Antibody Fv substitutions against a HicB-like antitoxin

A phenylalanine on a helix, ringed in the starting model by aromatic and aliphatic antibody side chains, was the landmark of this site. The target was a bacterial protein containing a HicB-like antitoxin domain of a toxin-antitoxin system. All structures and outcomes described here were computed, not measured.

Target sequence: MRYLVVIEKSQTGYSTYSPDVLGCVSTGATLEEVNQNMQEASEFHINGLIEEGLEIPKPSTYSAYVEVAA

Starting Fv: VH: EVQLVQSGAEVKKPGASVKVSCKASGYTFTHLIMHWVRQAPGQGLEWIGYIYPKSGRTTYRRKFQGRVTMTADTSTSTVYMELSSLRSEDTAVYYCARLSKFEYAFKYWGQGTLVTVSS VL: DVQVTQSPSSLSASVGDRVTITCRSSQSLSLFGAPDSLSWYLHKPGKAPQLLIYEASTRASGVPDRFSGSGSGTDFTLTISSLQPEDFATYYCQQYLWTSSTFGQGTKVEIK

Here is the predicted structure of the unmutated complex.
């Protein structure tokens, strides 16, 4: 199962979240680190939902780019 | 009922290693992250690092990098923390603590293991 | 690393007093609408730490109502509204920004 993650540059590195996995966030000093951290954070969160018998969020967010003249 | 039971107190000489165990019960061992925290006499709580038993991934606080190793044995639901090249300042009570899944806090702690490093 | 700094380092108070302890984070713990991952613990010698507050302001199960947490971003406060004899302890704030954690230096609360 695949979830969209959004990565934003911060003053100390990177921060990330998933629009479909509410409350699941991560940080990292590099893009590689933040991606690894978010993978682990997402697995931990989803496994917690499964263990508690809670609904697993459906991946429903997609990304696109639009080209604009600047 | 979540329980974390740690191994008994240890006395070590400088330069030796110590391996502390933390046996977990009452939850799915591989699904939850285990942290280690210590407190030296007269000092505050100090985070050491964690292991995620499902993947075996570890993350250590920089000051412990190169001296600490955490492992997990899924067949016994046990996490281990080994600290090498011991110094007198490593004398402390060592705790395992489980990360709570949605609170992201340490609700469950082991009873603590006193490690004494003395010549 | 995210640092958290507590104030004061110690205090003396009488039973019934209102006690306030502050915690300041070196960077904001407010990310993307997620609850601020700032927790408070009580620690007595010879016992494991006890979680009091998580997500900055949510009281853990079984924790008495006199304990409350507040704040967001970089500034957080633990308040004990009416100090009891069993509240003599050292209190720690703790941040958790996935993959790392930091505890404050601690605040020792002594009963007069």
């Amino acid at each position: 199962m695949r979830y969209l993650v959004v990565i934003e540059k911060s003053q100390t590195g990177y921060s990330t979240y998933s629009p479909d996995v509410l409350g699941c966030v991560s940080t990292g000093a590099t893009l590689e680190e933040v991606n690894q951290n978010m993978q682990e954070a997402s697995e931990f969160h989803i496994n917690g939902l499964i263990e508690e018998g809670l609904e697993i969020p459906k991946p429903s967010t997609y990304s696109a780019y639009v080209e604009v003249a600047a | 009922e979540v329980q974390l039971v740690q191994s008994g107190a240890e006395v070590k000489k400088p330069g030796a290693s110590v391996k502390v165990s933390c046996k977990a019960s009452g939850y799915t061992f591989t699904h939850l992250i285990m942290h280690w925290v210590r407190q030296a006499p007269g000092q505050g709580l100090e985070w050491i690092g964690y292991i995620y038993p499902k993947s075996g991934r570890t993350t250590y606080r920089r000051k412990f990098q190169g001296r600490v190793t955490m492992t997990a044995d899924t067949s016994t639901s046990t996490v281990y923390m080994e600290l090498s090249s011991l110094r007198s300042e490593d004398t402390a009570v060592y705790y395992c603590a489980r990360l709570s899944k949605f609170e992201y806090a340490f609700k469950y702690w082991g009873q603590g293991t006193l490690v004494t490093v003395s010549s | 690393d995210v640092q958290v700094t507590q104030s004061p380092s110690s205090l003396s108070a009488s039973v019934g007093d209102r006690v306030t302890i502050t915690c300041r984070s070196s960077q904001s713990l407010s990310l993307f609408g997620a609850p601020d991952s700032l927790s408070w613990y009580l620690h007595k010698p010879g016992k494991a730490p006890q979680l009091l507050i998580y997500e900055a302001s949510t009281r853990a199960s079984g924790v008495p109502d006199r304990f409350s947490g507040s704040g967001s971003g970089t500034d957080f406060t633990l308040t004990i509204s009416s100090l009891q004899p069993e509240d003599f302890a050292t209190y720690y704030c703790q941040q958790y920004l996935w993959t790392s954690s930091t505890f404050g230096q601690g605040t020792k609360v002594e009963i007069k």

Binder residues carry the prefix H: (heavy chain) or L: (light chain), and target residues have none. Numbering is sequential along each chain and follows no antibody scheme. Each step was made on the best design so far, the incumbent, and compared with it.

Step 1. L:W98M replaced a CDR-L3 tryptophan that lay against Ser26, Asn37, Glu40, Ala41 and the landmark Phe44, and hydrogen-bonded to the Asn37 backbone. The result was a predicted loss. The variant could not be placed reliably on the target, but methionine probably lacked the breadth to span strand and helix, and it had no equivalent of the indole NH.

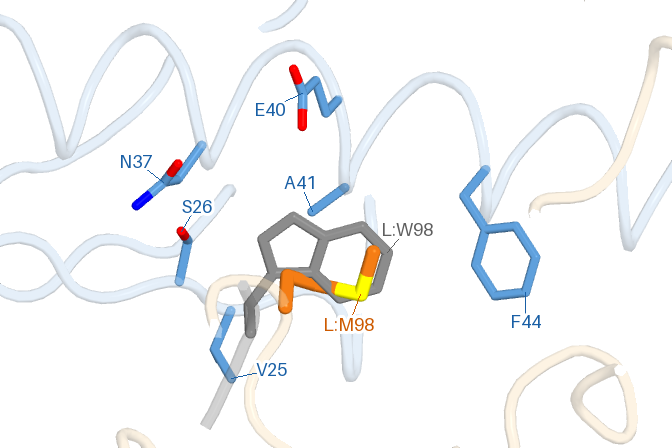
L:W98M near Ser26, Asn37, Glu40 and Phe44, with the old side chain gray, the new one orange and target residues blue. The close-ups each come from a single predicted structure, whose polar contacts are dashed; the text counts only contacts that most of the models share.

Step 2. H:Y104W enlarged a CDR-H3 tyrosine that touched Phe44 and hydrogen-bonded to His45. It came out behind in the prediction. No dependable model of the complex emerged; the missing hydroxyl, the bulkier ring or both may have been responsible.

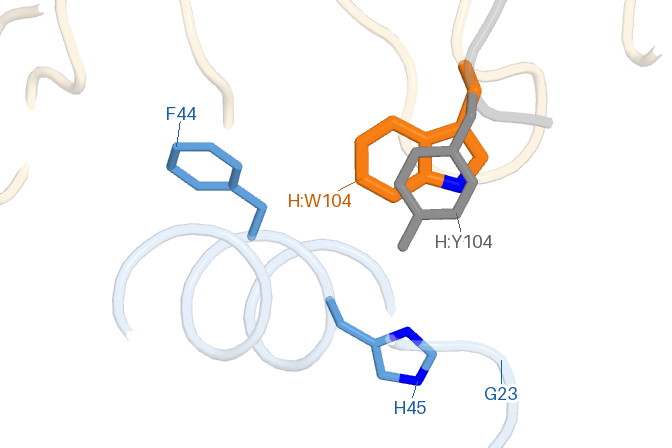
H:Y104W with target residues Gly23, Phe44 and His45.

Step 3. L:L31T/L:L97Y changed two leucines, the first grazing Ser15, Val25 and Thr27 from CDR-L1 and the second just reaching Thr27 from CDR-L3. Together they gave a predicted loss. The binding geometry was uncertain, so contacts offered no explanation, and neither substitution could be blamed alone.

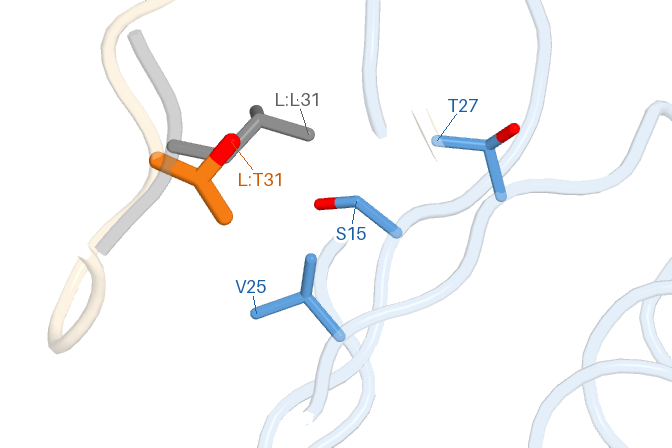
L:L31T with target residues Ser15, Val25 and Thr27.

Step 4. L:A34N/L:T99P replaced a CDR-L1 alanine resting on Gly23 and a CDR-L3 threonine resting on Asn37. The pair came out ahead in the prediction and became the incumbent. L:Asn34 hydrogen-bonded to the Gly23 backbone and met Val25, which L:Phe32 released, while L:Pro99 stayed against Asn37. Nearby, L:Leu31 settled onto Ser15, and the backbone of L:Trp98 formed hydrogen bonds with Thr27. The new amide may have anchored CDR-L1, or proline may have held CDR-L3 against the target strand, but their effects were not separated.

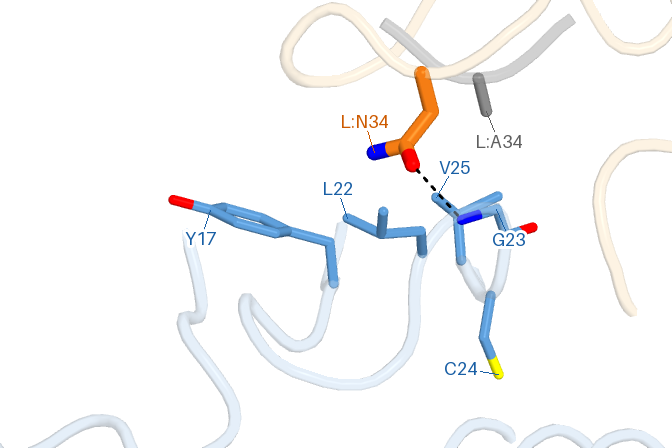
L:A34N with target residues Tyr17, Leu22, Gly23, Cys24 and Val25.

Step 5. H:R57L exchanged a CDR-H2 arginine that hydrogen-bonded to Asn37 and lay along Glu40 in a salt bridge. A predicted loss followed. The model gave no trustworthy placement, but leucine could supply neither charge nor hydrogen bonds, which likely made it a poor partner for this polar stretch of helix.

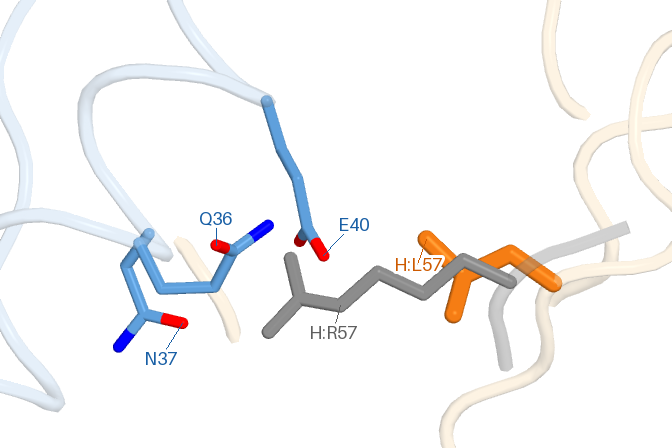
H:R57L with target residues Gln36, Asn37 and Glu40.

Step 6. H:T28Y replaced a CDR-H1 threonine that hydrogen-bonded to Glu51 through both backbone and side chain. This was a predicted gain and was carried forward. The tyrosine leaned on Glu51 without those bonds; elsewhere, H:Leu32 eased away from Phe44 and L:Trp98 lost its bond to the Asn37 backbone. A broad ring over the glutamate may have been worth more than hydrogen bonds for which water could compete, though the contacts did not clearly account for the gain.

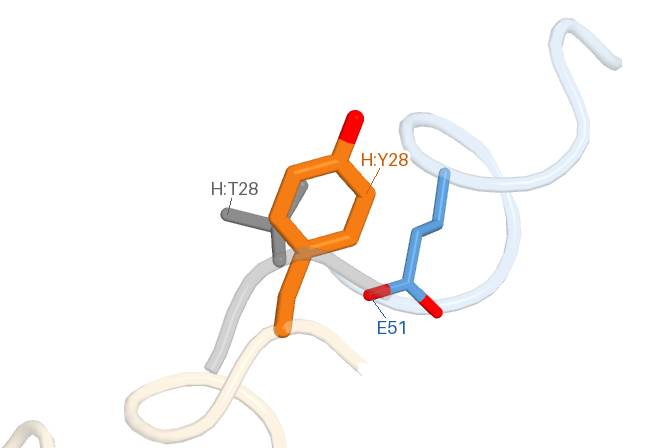
H:T28Y with target residue Glu51.

Step 7. H:I33Y put an aromatic ring in place of a CDR-H1 isoleucine that sat against Phe44. The variant fell far behind in the prediction. H:Tyr33 reached both Phe44 and Glu40, but H:Tyr50 and H:Tyr52 lost their packing against Glu40. Added contacts from H:Lys101 to Glu51 and from H:Tyr104 to His45 did not compensate. The larger side chain seemed to crowd its CDR-H2 neighbours.

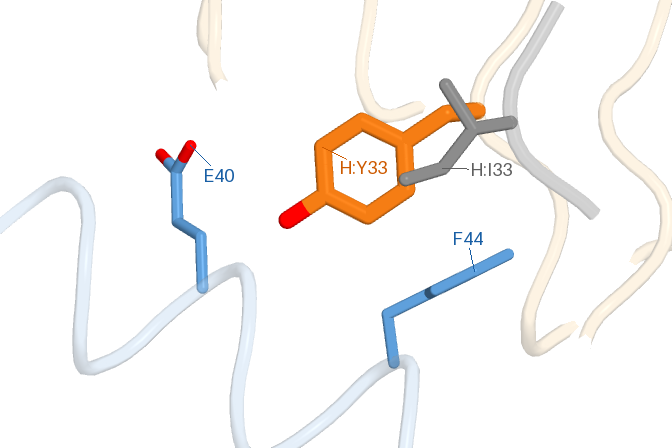
H:I33Y with target residues Glu40 and Phe44.

Step 8. H:Y52H/H:F102L altered two aromatics. The CDR-H2 tyrosine covered Glu40, Glu43 and Phe44 and hydrogen-bonded to Asn47, while the CDR-H3 phenylalanine sat among His45, Gly48, Leu49, Glu52 and Leu54. The predicted loss was large. H:His52 only brushed Glu40, and H:Leu102 scarcely reached Glu52 and Leu54, although H:Tyr104 gained packing against His45. Both smaller side chains apparently left target surface uncovered, with the share of each in the loss unknown.

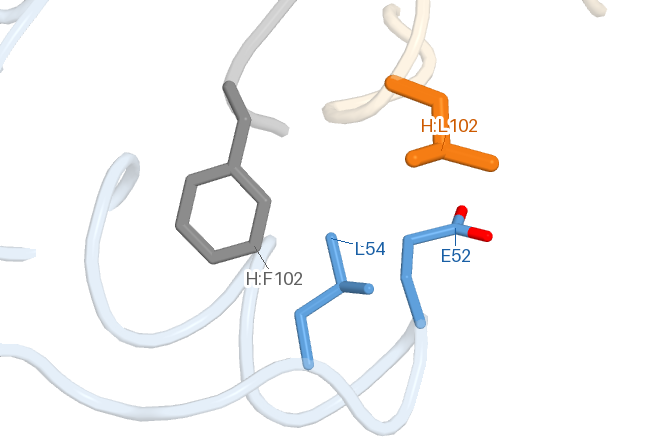
H:F102L with target residues Glu52 and Leu54, the old binder superimposed on the new pose.

Step 9. H:K101T shortened a CDR-H3 lysine that lay over Gly48 and formed salt bridges with Glu51 and Glu52. The prediction was essentially unchanged, and the incumbent kept its lysine. Threonine retained only the Gly48 contact, suggesting that these salt bridges added little overall, as is common for charge pairs exposed to water.

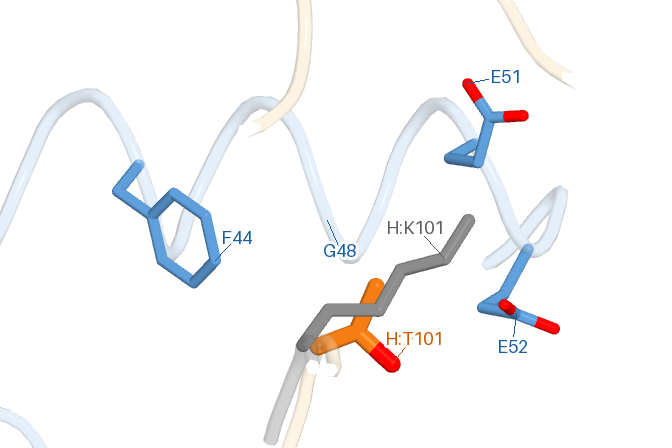
H:K101T with target residues Phe44, Gly48, Glu51 and Glu52.

Step 10. H:S100R/L:W98S changed a CDR-H3 serine that skimmed Phe44, together with the CDR-L3 tryptophan. The latter still contacted Ser26, Asn37, Glu40, Ala41 and Phe44, and by then hydrogen-bonded to Glu40 and, through its backbone, to Thr27. This pair came out far behind in the prediction, and its docking was unresolved. Removing the indole was a plausible cause, in keeping with step 1, but a long, charged arginine near Phe44 could also have contributed.

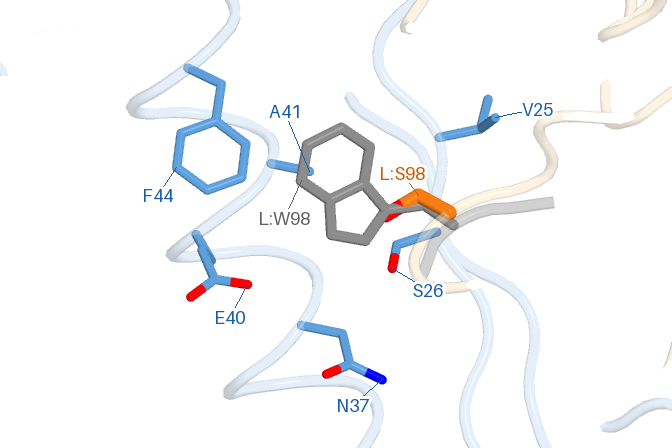
L:W98S with target residues Val25, Ser26, Asn37, Glu40, Ala41 and Phe44.

Step 11. H:Y27N replaced a CDR-H1 tyrosine that both touched and hydrogen-bonded to Glu51. It produced a predicted gain and joined the incumbent. The asparagine made no persistent contact with the target, so direct interactions did not explain the result. One possibility was that a smaller residue beside H:Tyr28 let the loop sit more comfortably.

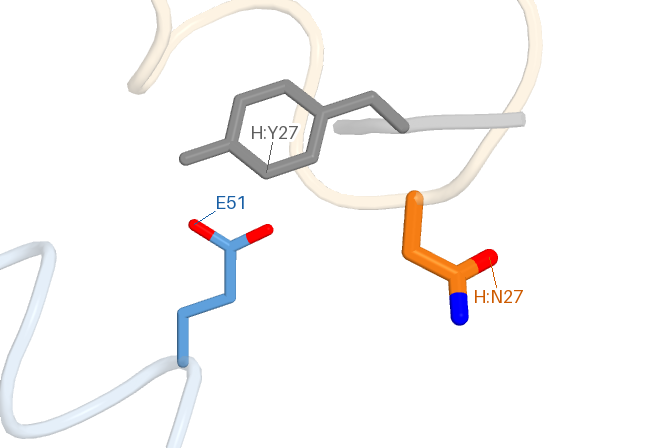
H:Y27N with target residue Glu51.

Step 12. H:L32G removed a CDR-H1 side chain that by then made only glancing contact with Phe44. The outcome was a large predicted loss. Glycine had no lasting contact with the target, but so small a change at the interface hardly explained the effect. The leucine may have supported the loop from within, and glycine may have added flexibility next to H:Ile33.

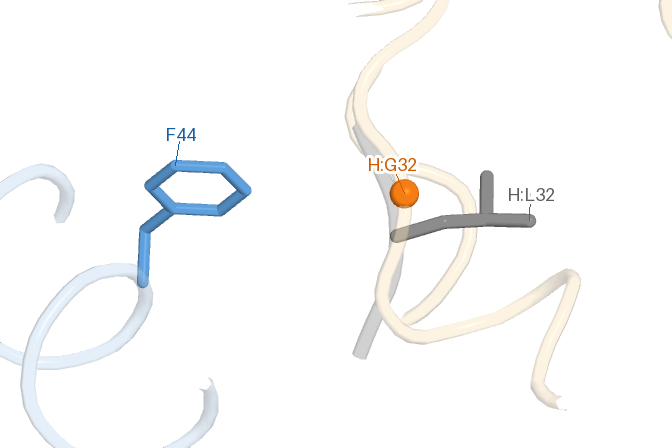
H:L32G with target residue Phe44.

Step 13. H:K54Y exchanged a CDR-H2 lysine that ran alongside Glu43, formed a salt bridge with it and hydrogen-bonded to Asn47. The variant came out ahead in the prediction and took over as incumbent. Tyrosine lay across Glu43 and Asn47, H:Arg57 gained packing against Glu40, and H:Phe102 lost touch with Leu54. As in step 6, a ring covering polar helix side chains appeared to serve better than the polar bonds it replaced.

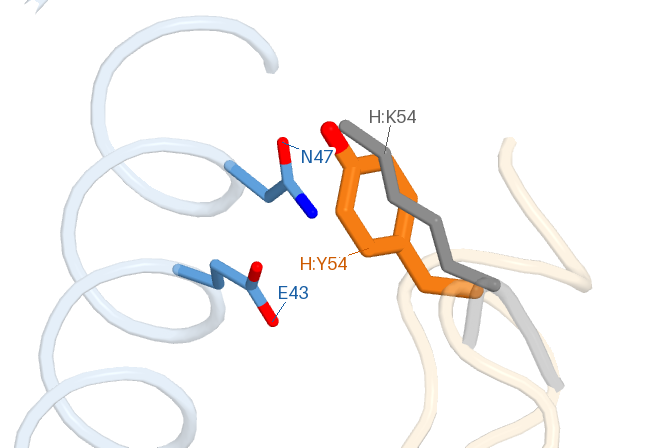
H:K54Y with target residues Glu43 and Asn47.

Step 14. H:I33Y was tried on the updated incumbent, where the isoleucine still rested against Phe44. The prediction again showed a large loss. This time no reliable arrangement of the complex was obtained, but the repeated outcome supported the inference that the position had too little room for tyrosine.

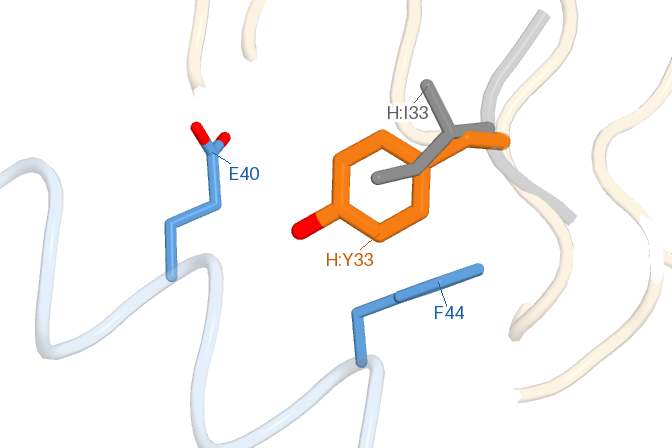
H:I33Y with target residues Glu40 and Phe44.

Step 15. H:F102Y added a hydroxyl to the CDR-H3 ring that nestled against His45, Gly48 and Leu49. It came out far behind in the prediction. The tyrosine left those residues for Glu52 and Leu54, while L:Asn34 regained its contact with Val25 and its bond to the Gly23 backbone. The original niche probably could not accommodate the hydroxyl's extra length or satisfy its polarity.

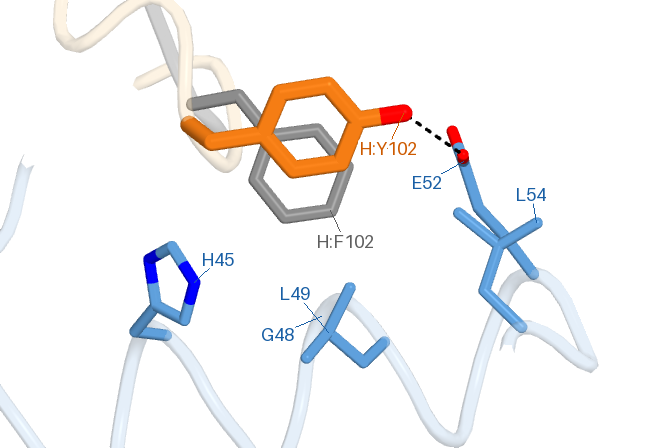
H:F102Y with target residues His45, Gly48, Leu49, Glu52 and Leu54.

The best design overall was the incumbent from step 13, carrying H:Y27N/H:T28Y/H:K54Y/L:A34N/L:T99P. It came out far ahead of the starting Fv in the prediction, with a confidently modelled interface.

Final Fv: VH: EVQLVQSGAEVKKPGASVKVSCKASGNYFTHLIMHWVRQAPGQGLEWIGYIYPYSGRTTYRRKFQGRVTMTADTSTSTVYMELSSLRSEDTAVYYCARLSKFEYAFKYWGQGTLVTVSS VL: DVQVTQSPSSLSASVGDRVTITCRSSQSLSLFGNPDSLSWYLHKPGKAPQLLIYEASTRASGVPDRFSGSGSGTDFTLTISSLQPEDFATYYCQQYLWPSSTFGQGTKVEIK

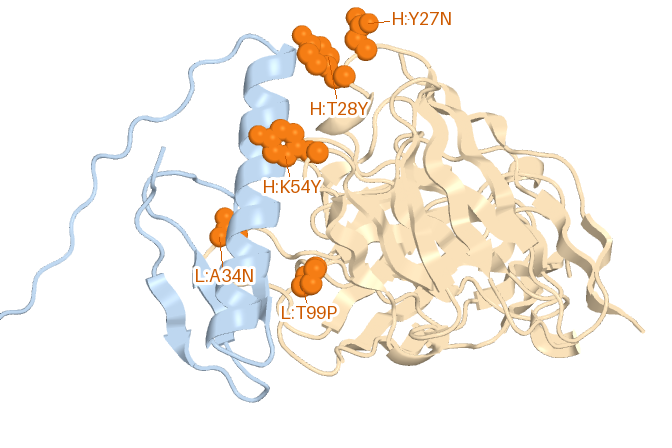
The whole final complex, with the target pale blue, the binder pale orange and side chains that differ from the start as orange spheres.

The predictions favored a binder that enclosed Phe44 with closely fitted aliphatic and aromatic side chains: H:Ile33, H:Tyr52, H:Leu99, H:Tyr104 and L:Trp98. Among the alternatives tried, they preferred tryptophan at L:98 to span strand and helix, compact isoleucine at H:33, tyrosine at H:104 to bond with His45, and phenylalanine at H:102 beside Gly48 and Leu49. At Glu40 they favored the charged H:Arg57, which sat alongside a hydrogen bond from H:Tyr50, whereas the charge at H:101 was dispensable.

Around that core, the predictions favored tyrosines at H:28 and H:54 over the polar helix surface, asparagine over tyrosine at H:27, and L:Asn34 with L:Pro99 as a pair. They argued against shrinking the core aromatics, enlarging H:33 or H:104, adding a hydroxyl at H:102, putting leucine at H:57, combining L:L31T/L:L97Y, or reducing H:Leu32 to glycine, however little it touched the target.